# Reading an antibody interface on a BACK domain, one swap at a time

The target is a BPM/SPOP BACK domain-containing protein from finger millet, *Eleusine coracana* subsp. *coracana*.

Target sequence: MKLMCEEMLCERINMTSVLESLAVAKDHGCQTLEAMCLEFIDRPGNLKAVMETEGFQKIKTKCPGLLVELLMNKFAT

Starting design, VH and VL, each numbered sequentially along the chain shown: VH: QVQLQQSGPELVKPGVSVKISCKASGYTPSIYRDYWVKQRPGQGLEWIGWIFSEFGLDKYNEKFKGKATLTADTSSSTASMQLSSLTSEDSAVYFCARVDQFKRNYWGQGTSVTVSS VL: DIVLTQSPASLAVSLGQRATISCRASESVYNFGNDKLNWYQQKPGQPPKLLIYRASNLQSGIPARFSGSGSRTDFTLTINPVEADDVATYYCQQGIGTPSTFGSGTKLEIK

Backbone model:
């Protein structure tokens, strides 16, 4: 079940889903999904685009700790 | 060239508040984080907190909750820190710093705060 | 809080020689595929200056004689060769925890 859900989520990574998928990956220890979400966010222009989605607003309200960790990781200091 | 310019030194009495400003000049990317560091004379560096004003996010060192309040104005590229209810323990140099999405790291010149009786 | 223990507290090195500064974290500073350990140089009356980020990445504009290594809890800053301009205090800093913390510093002097 975990592997099948991870494979489905890996194939559906996009601007609106990536933060929720990253949250799922962190909660369940899905290293492949985590890496793919981080790679997607690291593509040129994608961080800003992701932060403008409803997915960002949802995660900001429901899981602000994830955003803190992500932004700490994205910025070196 | 990007430069962070902090407001000038403060000599104040115990119990008052001060507000330190930090204004960026030059070209800066739209995505950055501002943070603040305290350094007492002859001592090391102490992290106070950070603010991502564009994203409406901040985080404080628990030691500084109730002491420091971070704000920012993205339209003027100015970050500010208010220090409240000052005591002699708050006498220090306070630095603002900025990191952007390209890993560039900028520091203000520091603002000396001296709390005297 | 993650405690960063630097050693030595002070170091005297001849011009042209190698300086090695150690930083040990009380717990791993690794997440999201990299180690959140940075190195700064600070000269008297000046703000800190970032030298190395994420354990081993040289900041733009910093001379290649500065290098960083290590992972998880054990990290090293190397200056080789040491030049007169390197007289300063050096700090490690972790960016994984809240709060972010700094090491106690290492003074480098020329002997």
């Amino acid at each position: 079940m975990k592997l099948m859900c991870e494979e489905m989520l890996c194939e559906r990574i996009n601007m609106t889903s990536v933060l929720e998928s990253l949250a799922v990956a962190k909660d369940h220890g899905c290293q492949t999904l985590e890496a793919m979400c981080l790679e997607f966010i690291d593509r040129p222009g994608n961080l800003k685009a992701v932060m403008e989605t409803e997915g960002f607003q949802k995660i900001k309200t429901k899981c602000p700790g994830l955003l803190v960790e992500l932004l700490m990781n994205k910025f070196a200091t | 060239q990007v430069q962070l310019q902090q407001s000038g030194p403060e000599l104040v009495k115990p119990g008052v508040s001060v507000k330190i400003s930090c204004k960026a000049s030059g070209y800066t990317p739209s995505i950055y984080r501002d943070y603040w560091v305290k350094q007492r004379p002859g001592q090391g560096l102490e992290w106070i907190g950070w603010i991502f004003s564009e994203f409406g996010l901040d985080k404080y060192n628990e030691k500084f909750k109730g002491k420091a309040t971070l704000t920012a104005d993205t339209s003027s590229s100015t970050a500010s820190m208010q220090l409240s209810s000052l005591t002699s323990e708050d006498s220090a140099v306070y630095f603002c710093a900025r990191v952007d999405q390209f890993k560039r790291n900028y520091w203000g010149q520091g603002t000396s705060v001296t709390v005297s009786s | 809080d993650i405690v960063l223990t630097q050693s030595p507290a002070s170091l005297a090195v001849s011009l042209g020689q190698r300086a090695t500064i150690s930083c040990r974290a009380s717990e791993s500073v690794y997440n999201f595929g990299n180690d959140k350990l940075n190195w700064y140089q600070q000269k008297p009356g000046q703000p800190p200056k970032l030298l190395i980020y994420r354990a081993s990445n040289l900041q733009s504009g910093i001379p290649a004689r500065f290098s960083g290594s290590g992972s998880r809890t054990d990290f090293t800053l190397t200056i080789n060769p040491v030049e007169a301009d390197d007289v300063a205090t050096y700090y490690c800093q972790q960016g994984i925890g809240t709060p972010s913390t700094f090491g106690s510093g290492t003074k480098l002097e020329i002997k």

The structures here are computed models, and whether a change raises, lowers or preserves binding was likewise judged by computation, not measured.

## CDR-L1, CDR-L3 and their heavy-chain surroundings

The first variant combines VH Glu54→Trp, VH Asn105→Arg and VL Phe32→Leu. In the starting design, VH Glu54 in CDR-H2 lies near target Lys48 and VH Asn105 in CDR-H3 lies near target Thr77, neither with a firm contact. VL Phe32 in CDR-L1 does much more, packing against Lys26, Glu34, Leu38, Glu69, Leu70 and Asn73. Together, the swaps are predicted to weaken binding severely, and the starting design stays the best so far. The model gives no reliable placement for the new side chains. Trp and Arg are both much larger than the residues they replace, so crowding is possible, but the three effects cannot be separated.

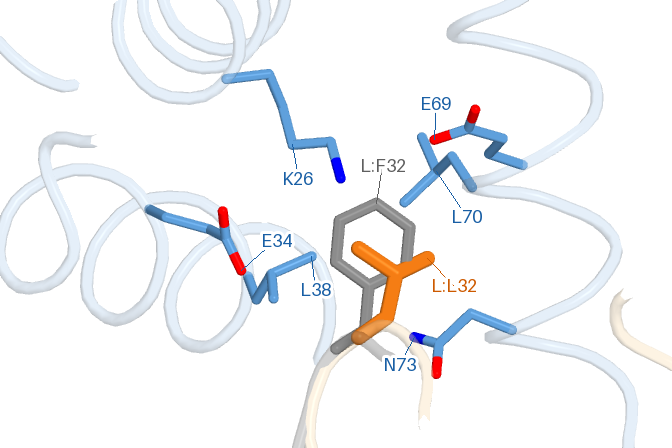
Close-up of VL Phe32→Leu, with the variant laid onto the earlier design's pose: old side chain gray, new one orange, and target residues Lys26, Glu34, Leu38, Glu69, Leu70 and Asn73 blue. Only one of the repeated predictions is pictured each time, with dashes for its possible hydrogen bonds; the text counts only contacts that most of the models share.

The next variant makes one swap, VL Gly95→Ala in CDR-L3. Gly95 sits near target Met72 but makes little contact. In silico, the variant is indistinguishable from the best design so far, and it is not carried forward. Ala95 now packs on Thr77, and the side chain of VL Gln93 gains a hydrogen bond to the Thr77 backbone. Against that, VH Arg33 loses its own bond to the same backbone, and VH Phe55 no longer packs on Leu71. These gains and losses may roughly cancel.

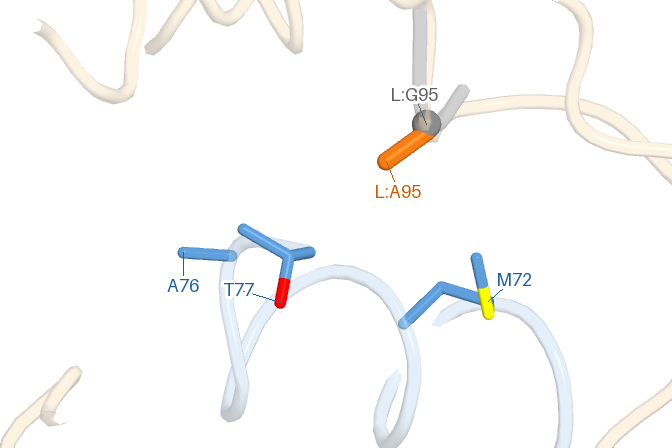
Close-up of VL Gly95→Ala with target residues Met72, Ala76 and Thr77.

## The aromatic pair in CDR-H2

VH Phe52→Tyr, VH Phe55→Glu and VL Asn31→Gln come together in the next variant. Phe52 packs on target Leu71 and Phe75. Phe55 packs on Met51 and Leu71, while its backbone hydrogen-bonds to Lys60. VL Asn31 lies close to Asn73 without a firm contact. The combination underperforms by a wide margin in silico and is dropped. No dependable pose shows where the new residues go. A likely contributor is Glu55, which puts a charge where a greasy ring had met Met51 and Leu71, though the other swaps may share the blame.

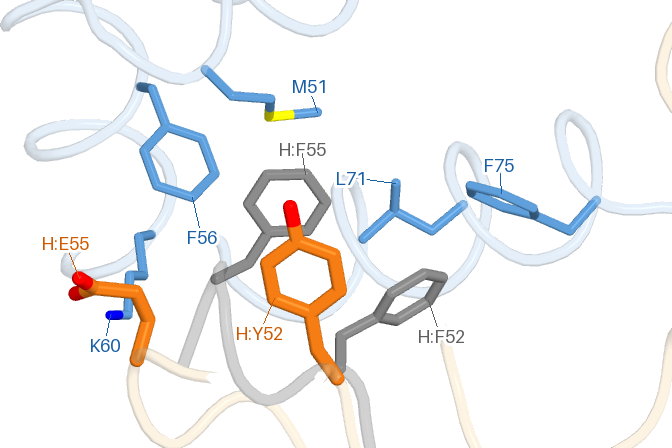
Close-up of VH Phe52→Tyr and VH Phe55→Glu, with the variant laid onto the earlier design's pose and target residues Met51, Phe56, Lys60, Leu71 and Phe75 shown.

VH Phe52→Leu is then tried alone, again replacing the ring that packs on Leu71 and Phe75. It is predicted to impair binding, so Phe52 remains. The new contacts cannot be read with confidence. Leucine is still hydrophobic but is smaller and has no aromatic ring, so it probably fills this site less well.

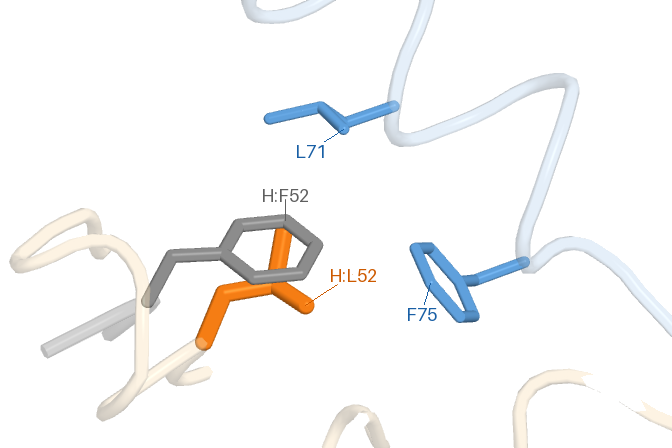
Close-up of VH Phe52→Leu with target residues Leu71 and Phe75.

## CDR-L1 beside Asn73

VL Lys36→Leu changes a CDR-L1 residue that both hydrogen-bonds to and packs on target Asn73. This single swap is predicted to improve binding and is carried forward. Leu36 gives up the hydrogen bond but still packs on Asn73. Nearby, VL Asn31 gains hydrogen bonds to Lys26 and Glu69, and the side chain of VH Arg33 gains one to the Leu71 backbone. One plausible reason is that leucine can pack here without the cost of drawing a charged amine away from water.

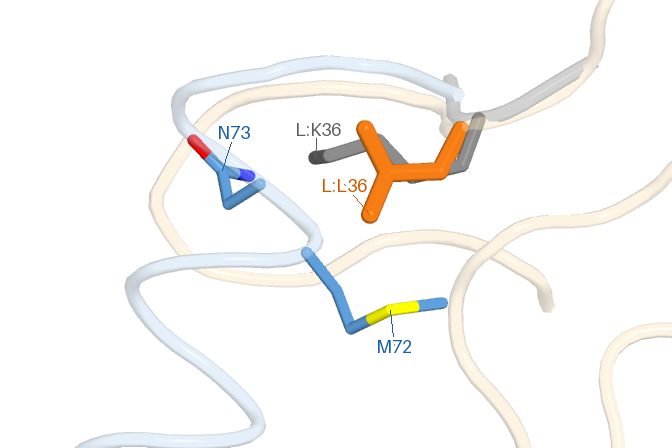
Close-up of VL Lys36→Leu with target residues Met72 and Asn73.

Three swaps follow on that design: VH Trp50→Phe, VL Asn31→Gln and VL Leu36→Asn. Trp50 in CDR-H2 packs on target Val68 and Met72, Asn31 bonds to Lys26, Glu69 and Asn73, and Leu36 packs on Asn73. The variant is expected to hurt binding and is set aside. Phe50 still reaches Val68 and Met72. Gln31 loses only the bond to Lys26, and Asn36 exchanges packing for a hydrogen bond to Asn73. The return to a polar residue at VL position 36 may matter, but the model does not isolate it.

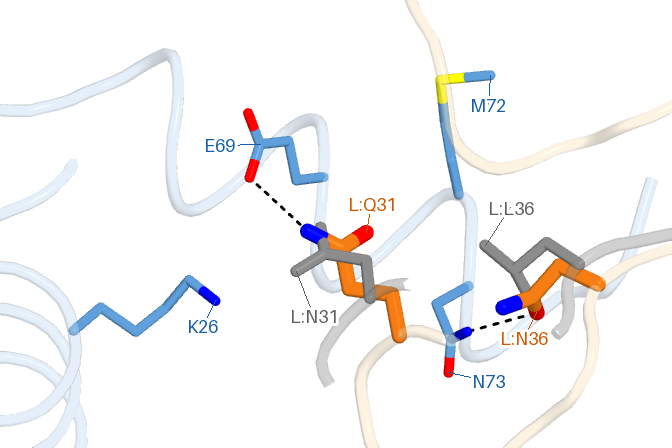
Close-up of VL Asn31→Gln and VL Leu36→Asn with target residues Lys26, Glu69, Met72 and Asn73.

## CDR-H2 and CDR-H1 across the helices

The next variant joins VH Phe55→Ile, VH Gln101→Glu and the VL Gly95→Ala swap seen earlier. Phe55 now packs on target Met51 and Phe56, with its backbone bonded to Lys60. Gln101 in CDR-H3 packs on Phe75, and Gly95 merely neighbors Met72. The trio outperforms the best design so far in silico and replaces it. Ile55 retains all of Phe55's contacts and adds Leu71, Glu101 still packs on Phe75, and Ala95 again packs on Thr77. A compact hydrophobic side chain seems to suit the Met51 and Phe56 patch, but the gain belongs to the three swaps jointly.

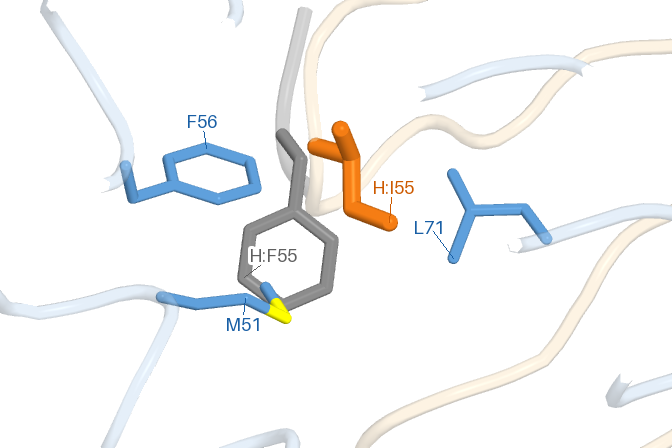
Close-up of VH Phe55→Ile with target residues Met51, Phe56 and Leu71.

VH Ser30→Gly and VH Arg33→Met both alter CDR-H1. Ser30 packs on target Lys48, and Arg33 packs on Met72. The pair is predicted to weaken binding, and neither swap is retained. Gly30 has no lasting contact with the target, while Met33 packs on Phe75 instead of Met72. Glycine has no side chain with which to replace the lost contact, which may explain part of the drop; the share due to Met33 is unknown.

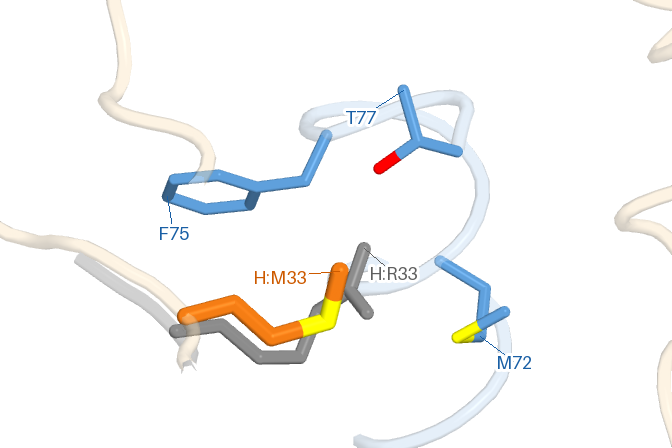
Close-up of VH Arg33→Met with target residues Met72, Phe75 and Thr77.

## CDR-L1 against Glu34, Leu38 and Glu69

VL Asn31→Glu, Phe32→Gln and Asn34→Asp rewrite a stretch of CDR-L1. Before the change, Asn31 bonds to target Lys26, Glu69 and Asn73, Phe32 packs broadly around Leu38 and Leu70, and Asn34 bonds to Asn73. The variant is predicted to bind far less well and is rejected. Glu31 ends up close to Glu69, Gln32 has only a hydrogen bond to Asn73, and Asp34 loses steady contact. Repulsion between the two glutamates is a reasonable partial explanation, alongside the lost packing.

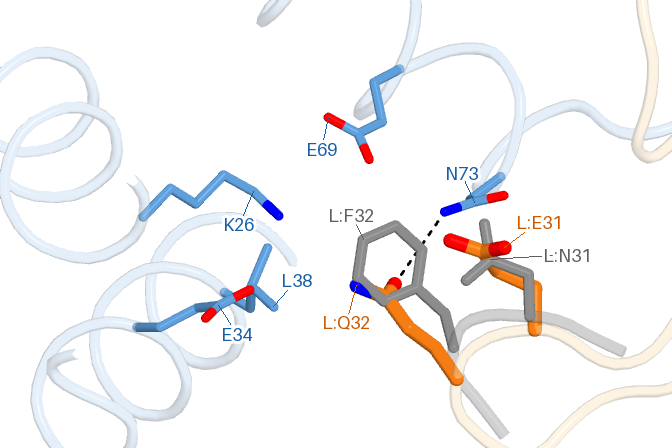
Close-up of VL Phe32→Gln and VL Asn31→Glu, with the old binder laid onto the new pose and target residues Lys26, Glu34, Leu38, Glu69 and Asn73 shown.

Next come VH Ser30→Glu, VH Asp100→Val and VL Phe32→Leu. Ser30 packs on target Lys48, Asp100 approaches Phe75 without settling on it, and Phe32 holds its broad hydrophobic site. This combination, too, is expected to hurt badly, and the best design so far is unchanged. Glu30 forms a salt bridge with Lys48, yet Leu32 no longer packs on Leu22, Glu34 or Leu66. The smaller side chain may leave the site underfilled, but these contacts do not fully account for so large a drop.

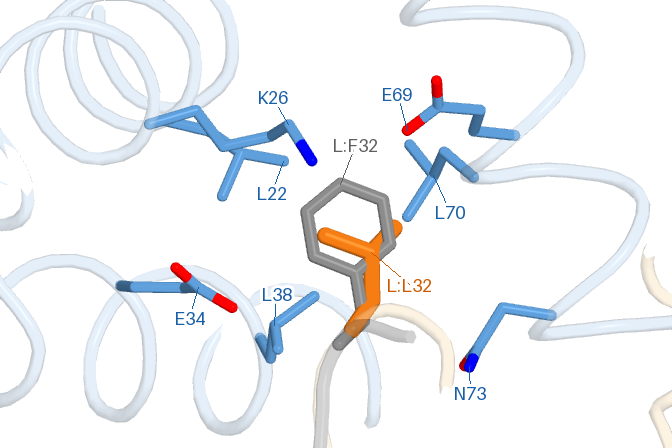
Close-up of VL Phe32→Leu with target residues Leu22, Lys26, Glu34, Leu38, Glu69, Leu70 and Asn73.

VH Tyr32→His is paired with VL Phe32→Glu. VH Tyr32 is only a loose neighbor of target Phe75, whereas VL Phe32 packs on Leu38, Leu70 and the residues around them. The pair falls far behind in silico and goes no further. His32 remains a loose neighbor. Glu32 gains a salt bridge with Lys26 but also lies near Glu34 and Glu69, whose like charges probably offset that benefit.

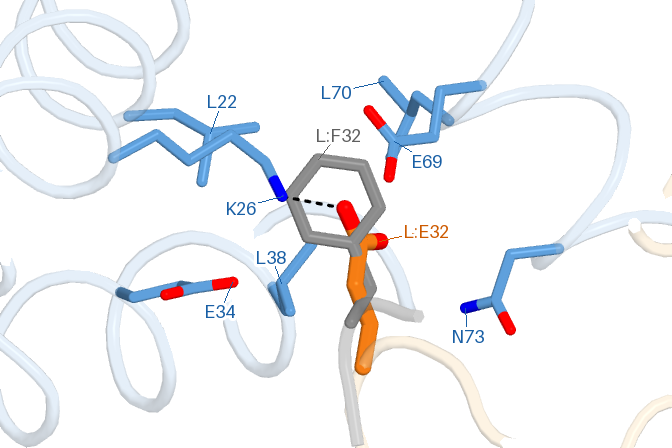
Close-up of VL Phe32→Glu with target residues Leu22, Lys26, Glu34, Leu38, Glu69, Leu70 and Asn73.

VL Phe32→Leu appears again, now with its neighbor VL Gly33→Leu. Phe32 still has its broad packing, while Gly33 has no steady target contact. The pair is predicted to strengthen binding and becomes the best design so far. Leu32 packs on Gln31 and Glu34, and Leu33 packs on Leu38 and Glu39. Leu33 supplies hydrophobic contact that glycine could not, perhaps making up for the lost ring. The credit goes to the pair, since neither swap was tested alone.

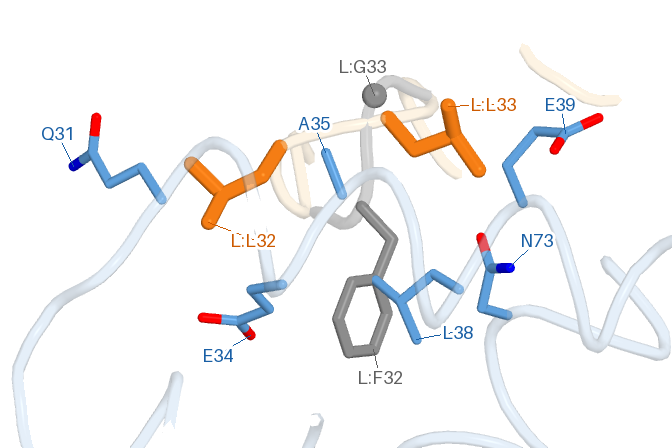
Close-up of VL Phe32→Leu and VL Gly33→Leu, with the old binder laid onto the new pose and target residues Gln31, Glu34, Ala35, Leu38, Glu39 and Asn73 shown.

## The heavy chain over Met51, Leu71 and Phe75

VH Ile31→Thr and VH Ile55→Val trim two hydrophobic side chains. Ile31 packs on target Lys48, Met51 and Phe75; Ile55 packs on Met51 and Phe56 and bonds to Lys60 through its backbone. Binding is predicted to be essentially unchanged, and the isoleucines stay. Thr31 keeps only Phe75, while Val55 preserves every contact of Ile55. Valine is similar in shape and polarity, which fits the small effect.

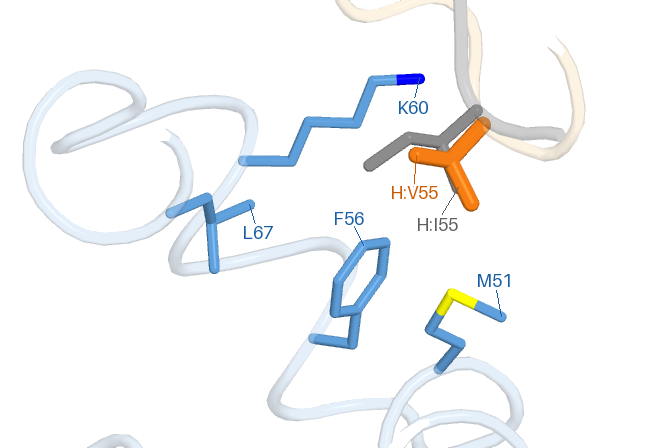
Close-up of VH Ile55→Val with target residues Met51, Phe56, Lys60 and Leu67.

VH Tyr35→His and VH Phe52→Ser are made together. Tyr35 in CDR-H1 packs on and hydrogen-bonds to target Thr77, while Phe52 packs on Leu47, Met51, Leu71 and Phe75. The variant underperforms in silico and is discarded. His35 still packs on Thr77 but lacks the hydrogen bond, and Ser52 has no steady contact. Losing the large hydrophobic ring at position 52 is a likely cause, though His35 may contribute.

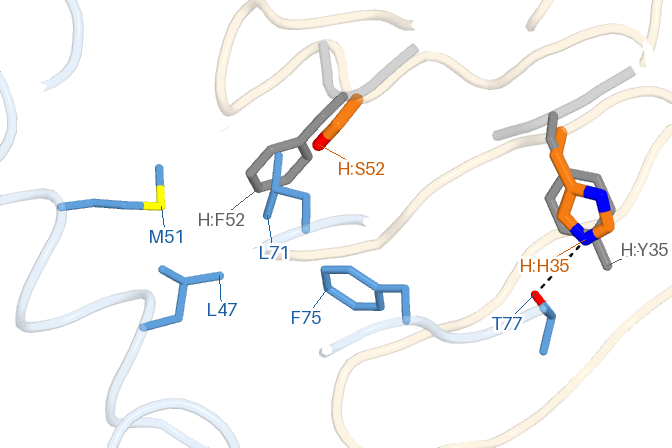
Close-up of VH Phe52→Ser and VH Tyr35→His with target residues Leu47, Met51, Leu71, Phe75 and Thr77.

VH Ser30→Thr, Ile31→Pro and Val99→Thr form the next set. Ser30 is now just within reach of target Lys48, Ile31 packs on Lys48, Met51 and Phe75, and Val99 in CDR-H3 packs on Phe75. The result is predicted to be a tie, so the existing residues remain. Thr30 bonds to Lys48, Pro31 packs on Leu47 and Phe75, and Thr99 adds a bond to Thr77. Elsewhere, Arg33 and Tyr35 each lose a hydrogen bond, which may balance those additions.

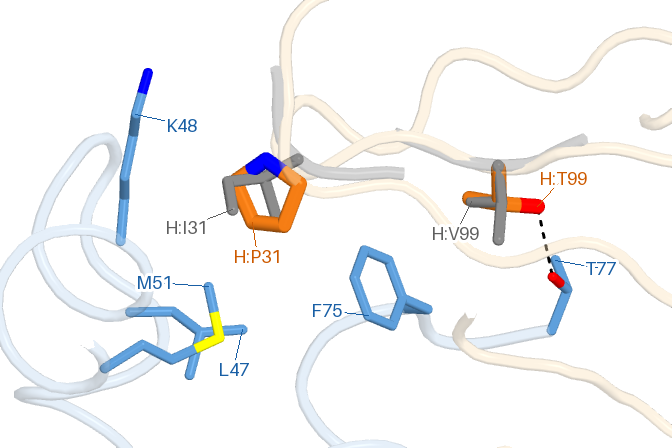
Close-up of VH Ile31→Pro and VH Val99→Thr with target residues Leu47, Lys48, Met51, Phe75 and Thr77.

VH Trp50→Ala stands alone. Trp50 packs on target Val68, Leu71 and Met72. Its removal is predicted to weaken binding, and Trp50 is retained. Ala50 comes near only Met72, although VH Trp47 moves into contact with that residue. The small methyl group probably cannot replace the broad indole surface.

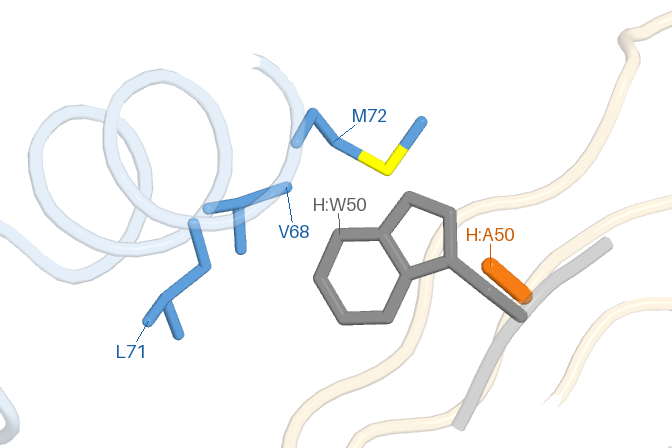
Close-up of VH Trp50→Ala with target residues Val68, Leu71 and Met72.

VH Arg33→Tyr is another single swap. The Arg33 side chain hydrogen-bonds to the target Leu71 backbone and packs on Phe75. The variant is expected to bind much less well, and arginine stays. Tyr33 still packs on Phe75 but lacks the bond to Leu71, and Tyr35 loses its bond to Thr77. Lost polar contact is a plausible reason.

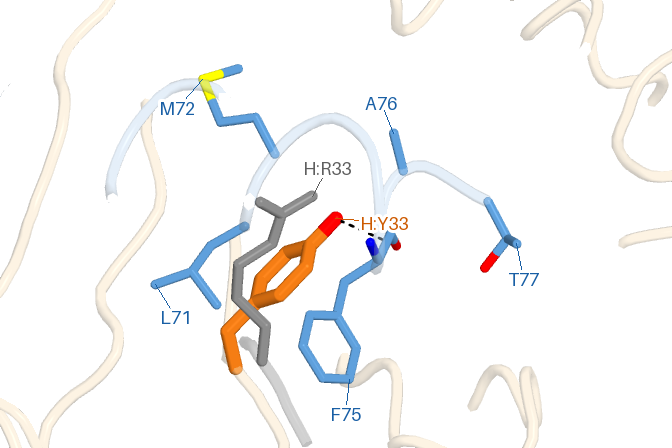
Close-up of VH Arg33→Tyr with target residues Leu71, Met72, Phe75, Ala76 and Thr77.

The last variant unites VH Ile55→Phe, VL Leu33→Ser and VL Ala95→Phe. Ile55 covers target Met51 and Phe56, Leu33 packs on Leu38 and Glu39, and Ala95 packs on Thr77. Binding is predicted to be greatly impaired, and the variant is not adopted. Phe55 gains Leu71 and Phe95 reaches Met72 and Ala76, but Ser33 replaces packing with hydrogen bonds to Glu34. More contacts do not bring a better prediction here; lost hydrophobic packing at Leu33 may be one factor among the three.

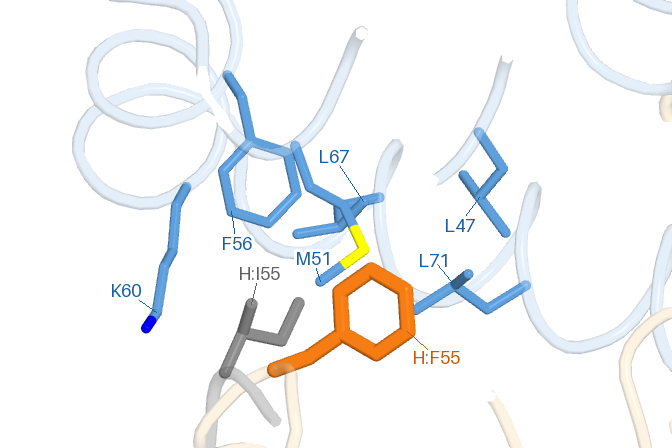
Close-up of VH Ile55→Phe with target residues Leu47, Met51, Phe56, Lys60, Leu67 and Leu71.

The overall best is therefore the design carrying VH Ile55 and Glu101 with VL Leu32, Leu33, Leu36 and Ala95. It is predicted to bind far better than the starting design.

Best design, VH and VL: VH: QVQLQQSGPELVKPGVSVKISCKASGYTPSIYRDYWVKQRPGQGLEWIGWIFSEIGLDKYNEKFKGKATLTADTSSSTASMQLSSLTSEDSAVYFCARVDEFKRNYWGQGTSVTVSS VL: DIVLTQSPASLAVSLGQRATISCRASESVYNLLNDLLNWYQQKPGQPPKLLIYRASNLQSGIPARFSGSGSRTDFTLTINPVEADDVATYYCQQAIGTPSTFGSGTKLEIK

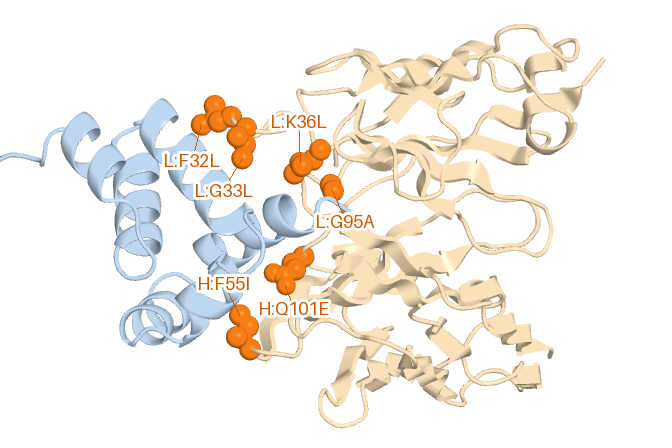
The whole final complex, with the target pale blue, the binder pale orange, and the side chains that differ from the start as orange spheres.

## What this target wants from a binder

The predictions favor a broad hydrophobic heavy-chain surface over target Met51, Val68, Leu71, Met72 and Phe75. VH position 52 needs a large aromatic: leucine alone is worse, and serine and tyrosine fail only in combinations. Trp50 is better than alanine; phenylalanine there remains unresolved. Position 55 accepts isoleucine or valine, while glutamate appears only in a poor combination. Arg33 deserves protection, since tyrosine alone is costly. VH positions 31 and 99 look more tolerant.

On the light chain, leucine is favored over lysine at position 36 beside Asn73. Leucines at 32 and 33 work as a pair near Glu34, Leu38 and Glu39; Leu32 without Leu33 appears only in poor combinations. Added acids near Glu34 and Glu69 are best avoided, although every such test included other swaps. At position 95, alanine is tolerated, and phenylalanine is doubtful. Above all, the predictions favor well-matched hydrophobic packing supported by selected hydrogen bonds, rather than simply a longer list of contacts.